Changing a minibinder against a Streptomyces ATP-binding protein

The target is an ATP-binding protein from Streptomyces, possibly a single domain of it: MDTAIASTARPRTVHHLLPSGPRAAGEARRSAARTLALHPVRCPQETACDILLIASELATNAVRHALPPYALTISLDRGRAGICVSDGSLSLPRRGDGHGPDATRGRGLQIVRALGADLFVSRSPRGKQVIAVITWRDP

The starting binder has 64 residues: EEEEEEDNWIPVKASKDREVEVFGNNIKDAIKAIKKQLKTGLPDWIKKLLKEILKALKKKLKKQ

Predicted starting complex, target first:
């Protein structure tokens, strides 16, 4: 039926702008939950909760440590999710500016890593992307 | 659970103006993790980024 075709044709990547400040985490979690509910992915409840938490932690990290604009991008595939929060923080040309060890940056990201996600941070003149990739097994 | 040193971020320079940090204990483990992710279907933007990171990590490993 057309409904099944529409479900399989849904975009695998969803992009959502996030507000500044404390509301960002909740909006990120809500966007992740909606994405999971709309995409026909067989995701265990525990993994779904992890994805929501990852989105929330990455959004919190961005609004606490970085400059707007903030955006959440969620990509789903069978047994995998990519969760990316981007922000407007620029790599400063003077290399040491904001480049040193960042223990406070690590706390929320340590939680993400503990959930089994692989983490990547990309910095460029266009801004910063913090990307978590989590996988799960099909039941 | 092992007690590691602080956050284990491995910096790599993917291009003149792009710096990437990968969480991992060492370059070899980071390469392994990225290869694992690349074996699966990923959106193009993630796949492209991971390939750039992988190339940079391999180059960094050779220089050690």
């Amino acid at each position: 039926m057309d409904t099944a075709i529409a479900s399989t044709a849904r975009p695998r990547t969803v992009h959502h702008l996030l507000p500044s400040g404390p509301r960002a985490a909740g909006e990120a979690r809500r966007s992740a939950a909606r994405t999971l509910a709309l995409h026909p992915v067989r995701c265990p409840q525990e993994t779904a909760c992890d994805i929501l938490l990852i989105a929330s932690e990455l959004a919190t990290n961005a609004v606490r440590h970085a400059l707007p604009p903030y955006a959440l991008t969620i990509s789903l595939d069978r047994g995998r999710a990519g969760i990316c929060v981007s922000d407007g923080s620029l790599s400063l040309p003077r290399r040491g500016d904001g480049h040193g060890p960042d223990a406070t940056r690590g706390r929320g990201l340590q939680i993400v890593r503990a959930l089994g996600a692989d983490l990547f941070v990309s910095r460029s003149p266009r801004g910063k992307q913090v990307i978590a990739v989590i996988t799960w097994r099909d039941p | 659970e092992e007690e590691e040193e602080e956050d284990n971020w491995i910096p790599v320079k993917a291009s003149k103006d792009r710096e990437v940090e990968v969480f991992g204990n060492n370059i070899k483990d980071a390469i392994k993790a990225i290869k694992k992710q690349l074996k699966t279907g990923l959106p193009d933007w993630i796949k492209k980024l991971l390939k750039e990171i992988l190339k940079a990590l391999k180059k960094k490993l050779k220089k050690q």

All structures and binding effects described here are computational predictions, with no experimental measurements behind them.

1. The first candidate carries D7→N/L50→F. In the starting design, which is the initial baseline, loop residue D7 grazes target Q110, and L50 in helix 2 rests against target F120. Predicted affinity is about the same, so the baseline stays. N7 brushes target R105 and Q110, and F50 still meets F120, but binder P43 loses target S75, and binder W45 and L49 lose target I131. The larger ring may fit only by displacing its neighbors.

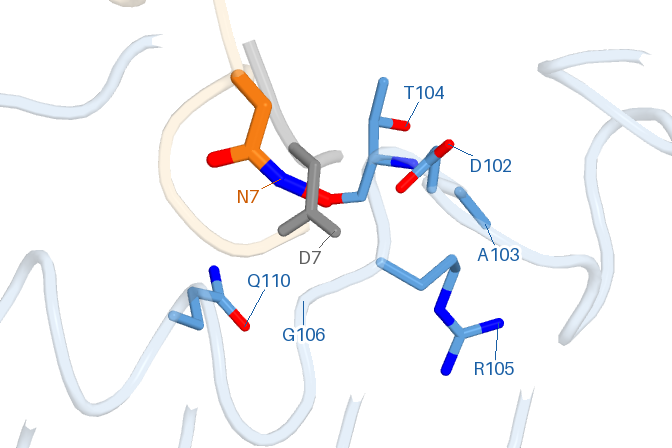
D7→N near target R105 and Q110, with the old side chain in gray, the new one in orange and target residues in blue. Only one of the repeated predictions is pictured each time, with dashes for its possible hydrogen bonds; the text goes by what most predictions agree on, which may be fewer bonds.

2. N8→G removes the side chain of a loop residue that has no lasting contact with the target. The candidate ranks level with the baseline and is not kept. G8 makes no steady contact either, which suggests that the asparagine contributes little in this setting.

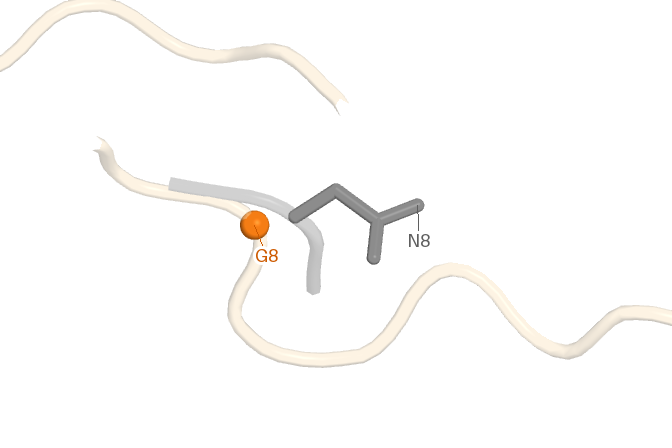
N8→G, with no target residue near enough to be drawn.

3. L50→M puts a more flexible hydrophobic side chain against target F120. The change is computed to be roughly neutral and is set aside. M50 preserves the contact; elsewhere, binder D7 gains a salt bridge to target R113 while binder L49 loses target I131. Leucine, phenylalanine and methionine all appear able to cover this aromatic ring.

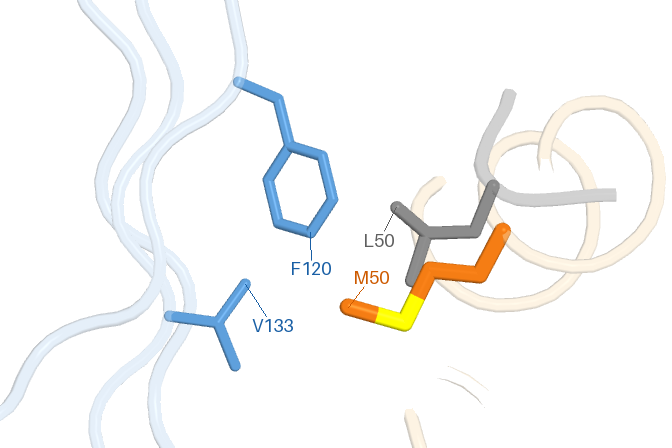
L50→M beside target F120 and V133.

4. Next comes E21→P/G41→A. E21, in strand 2, forms salt bridges with target R105 and R123 and a backbone hydrogen bond with target V121, while loop residue G41 lightly touches target D77. The candidate underperforms severely in silico and is discarded. No reliable binding arrangement emerges. Proline is the likelier cause, since it lacks both the charge for the salt bridges and the backbone NH used in strand pairing, but neither change is tested alone.

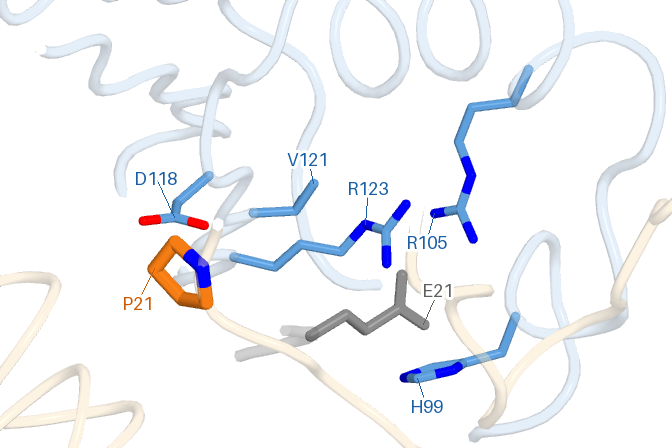
E21→P laid onto the earlier design's pose, near target R105, V121 and R123.

5. Q37→H alters a helix 1 residue that hydrogen-bonds to target D118 and lies against target V133. The modelled interface improves, and this candidate becomes the baseline. H37 keeps both interactions and also packs against D118. Binder F23 adds packing with target L119, although binder L49 and I53 lose target I131 and F120, respectively. The imidazole probably suits this partly polar site because it combines hydrogen bonding with a flat, rigid surface.

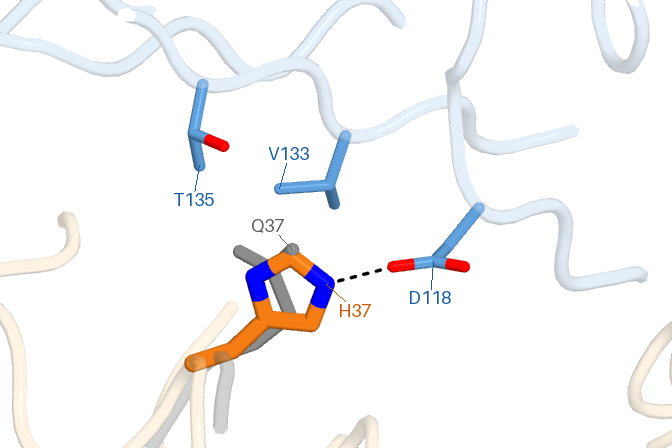
Q37→H with target D118, V133 and T135.

6. F23→A/L42→M/I46→L spans three regions. F23, in strand 2, contacts target R113 and L119 and pairs with the L119 backbone; loop residue L42 leans on target R80; and I46, in helix 2, just reaches target G82 and V133. Predicted affinity is higher, and all three changes are carried forward. A23 retains the same partners, so the ring seems dispensable. M42 stays on R80 and adds a backbone hydrogen bond to target D77, and L46 settles against V133. Binder W9 and E21 also engage target R105, and binder R18 bonds to target Q129. A closer overall fit is plausible, though no single change can be credited.

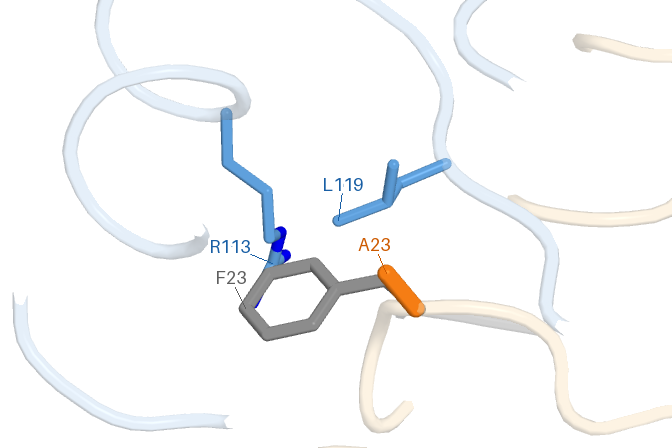
F23→A next to target R113 and L119.

7. I34→V shortens a helix 1 side chain that sits on target F120. The ranking hardly moves, and I34 stays. V34 still reaches F120, and binder K36 gains a salt bridge to target D118, but the binder's R18 and I53 let go of target Q129 and F120, respectively. Either branched hydrophobic residue appears adequate here.

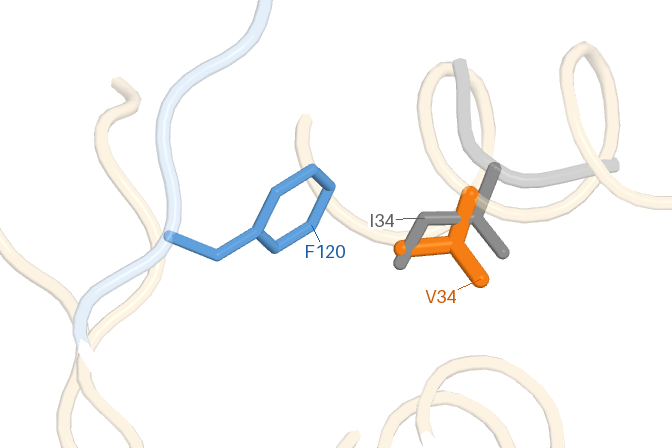
I34→V against target F120.

8. In D17→F/A23→V/L50→R, the replaced residues are D17, in a loop against target P125; A23, on target R113 and L119; and L50, on target F120. The combination is computed to be strongly unfavorable and is dropped. The complex can no longer be modelled with confidence. R50 is a reasonable suspect, because it puts a charge at a nonpolar site where only hydrophobic residues have been tolerated. The other two changes may also contribute.

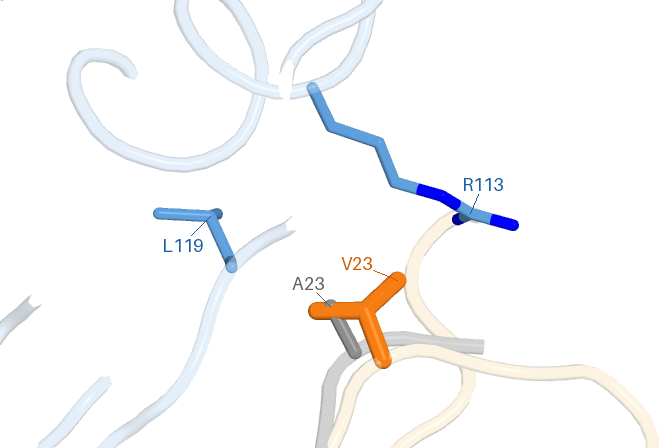
A23→V near target R113 and L119.

9. A33→R/G41→P replaces a helix 1 alanine that scarcely reaches target D118 and a loop glycine whose backbone hydrogen-bonds to target R80. This candidate outperforms the baseline in silico and takes its place. R33 forms a salt bridge with D118, and P41 keeps the bond to R80. Binder W45 and L49 pick up target T73 and I131, respectively, while the W9 contact with target R105 and the R18 bond to target Q129 lapse. Charge pairing and a stiffer loop could both help. Unlike position 21, position 41 presumably needs only its carbonyl, which proline retains.

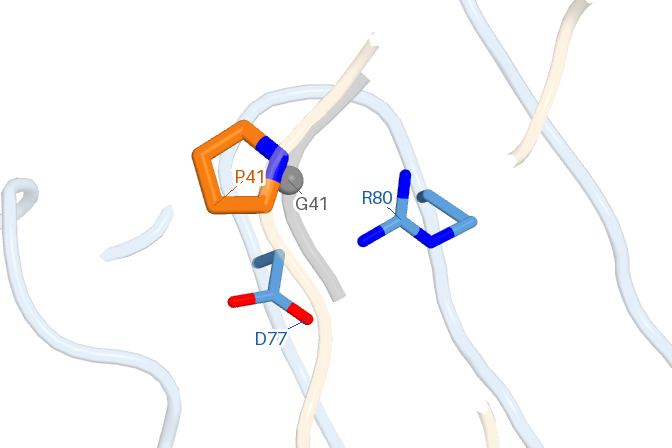
G41→P with target D77 and R80.

10. E3→S/I10→A involves a loop residue and a strand 1 residue, neither in steady contact with the target. The modelled interface deteriorates, so the baseline is retained. The new side chains make no steady contact either, yet the binder shifts: W9 loses target L109, A23 loses its backbone bond to target L119, and W45 trades target I131 for T13. Direct contacts do not explain the shift. One possibility is that I10 supports the binder's own fold.

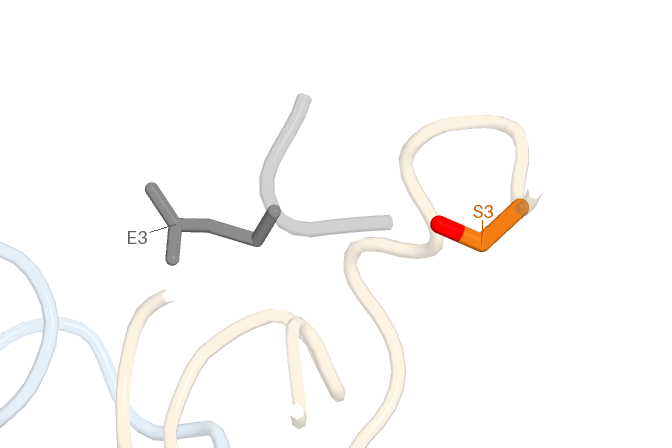
E3→S, with the old binder laid onto the new pose and no target residue close enough to draw.

11. N8→G/P43→A changes two loop residues: N8, which now grazes target R113, and P43, which packs against target S75. The candidate ranks higher and becomes the baseline. G8 makes a backbone hydrogen bond to R113, A43 only brushes target T13 and S75, and binder R18 regains target Q129. Glycine may let the loop turn toward R113. However, N8→G alone was neutral in candidate 2, so the gain could depend on A43 or on the changes accumulated since then.

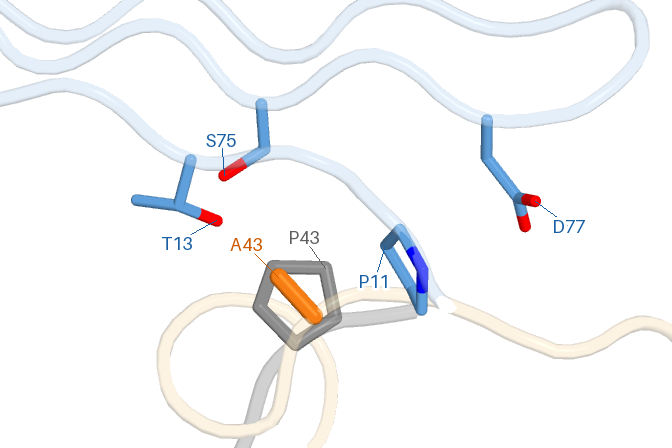
P43→A near target T13, S75 and D77.

12. D7→N/L49→F alters D7, in faint contact with target Q110 and R113, and L49 of helix 2, which rests on target I131. There is no clear change in predicted affinity, and neither change is adopted. N7 forms a backbone hydrogen bond to R113, and F49 spreads across target F120, S122 and I131, while binder I53 loses F120. The ring may simply redistribute the packing in this area.

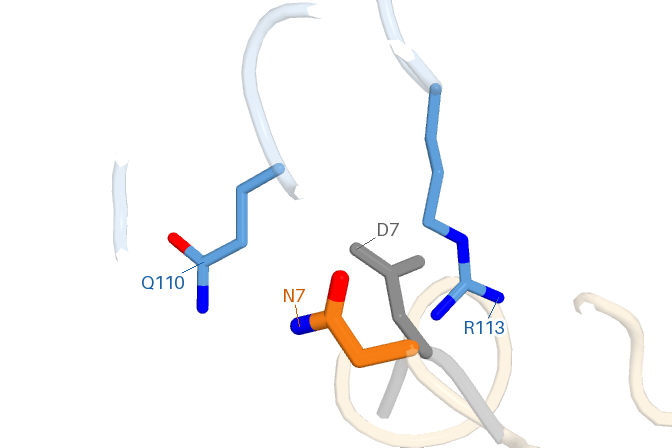
D7→N beside target Q110 and R113.

13. G8→T/D17→Y/A23→E replaces the glycine bonded to target R113, the aspartate on target P125 and the alanine on target R113 and L119. Predicted affinity is lower, and the candidate is rejected. Y17 and E23 keep the existing contacts, with no salt bridge from E23 to R113. T8 loses its hold on the target, and binder W9 and R18 lose target L109 and Q129, respectively. Branched threonine may disfavor a loop shape open to glycine or asparagine, although the three effects cannot be separated.

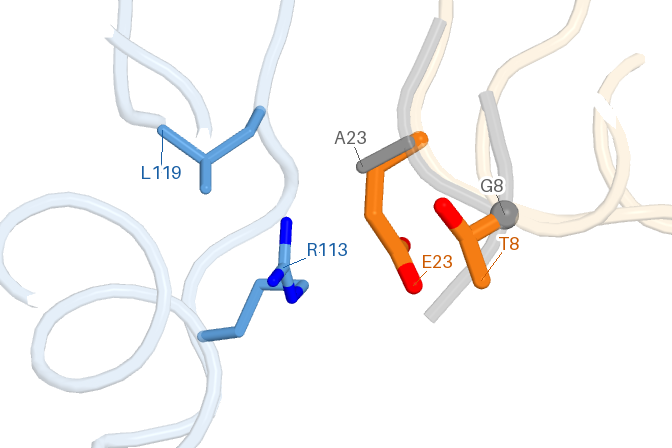
A23→E and G8→T with target R113 and L119.

14. D7→N/G24→A changes two loop residues that lightly touch target R113, with D7 also grazing target Q110. The candidate matches the baseline in silico and is not retained. N7 still brushes R113, A24 has no stable contact, and binder W9 loses target L109. These peripheral contacts seem to carry little weight.

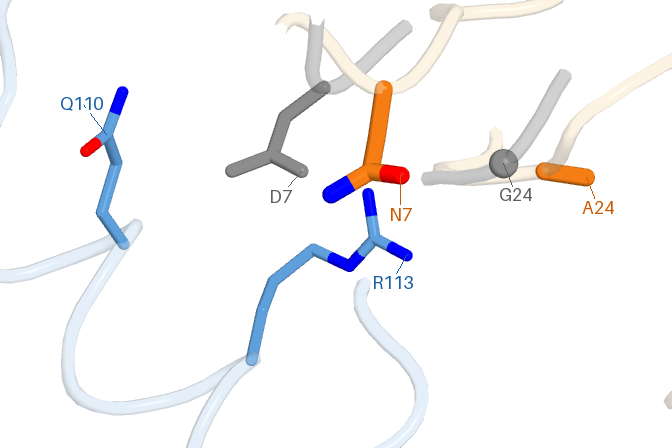
D7→N and G24→A near target Q110 and R113.

15. D7→N is made alone, removing the charge that lies loosely beside target Q110 and R113. Its computed effect is negligible, so D7 remains. N7 makes a backbone hydrogen bond to R113, as in candidate 12. An added bond on a probably mobile loop need not raise predicted affinity.

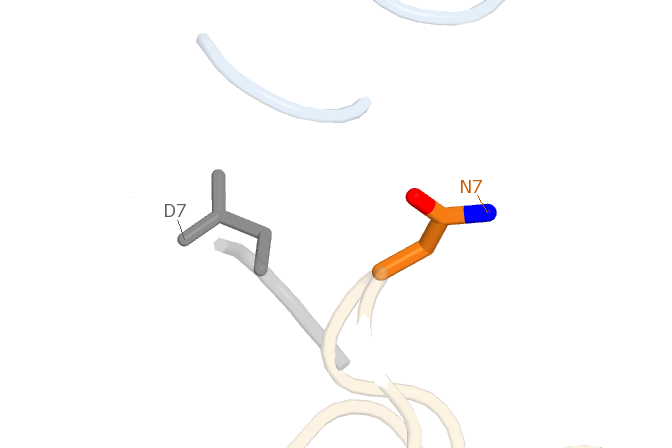
D7→N, with the old binder laid onto the new pose and no target residue within drawing range.

16. L49→F, also made alone, enlarges the side chain resting on target I131. The candidate ranks about even with the baseline, which is kept. F49 again contacts target F120, S122 and I131, this time without binder I53 losing its contact. The site appears to have room for a ring, but leucine seems sufficient.

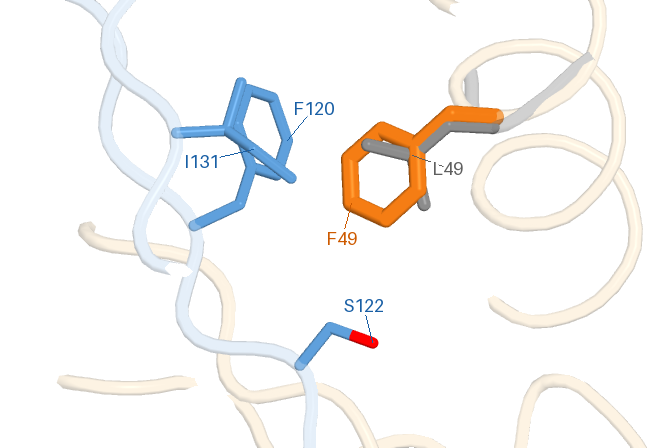
L49→F among target F120, S122 and I131.

The best design is candidate 11, which carries N8→G/F23→A/A33→R/Q37→H/G41→P/L42→M/P43→A/I46→L. It ranks far above the starting design, and its interface is predicted with confidence.

Its sequence is: EEEEEEDGWIPVKASKDREVEVAGNNIKDAIKRIKKHLKTPMADWLKKLLKEILKALKKKLKKQ

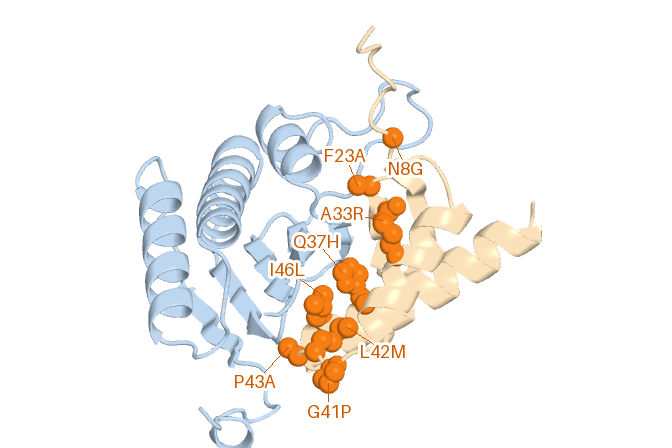
The final complex, with the target in pale blue, the binder in pale orange and the side chains that differ from the start as orange spheres.

For this target, the predictions favor a binder strand paired with an exposed target strand, through backbone bonds from binder E19, E21 and A23 to target R123, V121 and L119. E21 adds a salt bridge to R123, and alanine suffices at position 23. Alongside, binder W9 covers target L109, L119 and V121, and binder R18 hydrogen-bonds to target S122 and Q129.

The models also favor hydrophobic cover on the face of the target's sheet. Binder V22, I34, L50 and I53 surround target F120, binder L46 meets target V133, and binder W45 and L49 share target I131, with W45 also hydrogen-bonding to target S75. Positions 34, 49 and 50 accept other nonpolar residues without a predicted gain. At the polar rim, target D118 is matched by histidine at binder position 37, the only change to give a predicted improvement on its own, and by arginine at 33. Target R80 and R113 take backbone bonds from the binder's loops, at P41 and G8, respectively.

The predictions argue against proline in the paired strand, a charge against target F120, threonine at position 8, and trimming residues such as I10 merely because they miss the target. Each of these cautions is an inference from a candidate with several changes.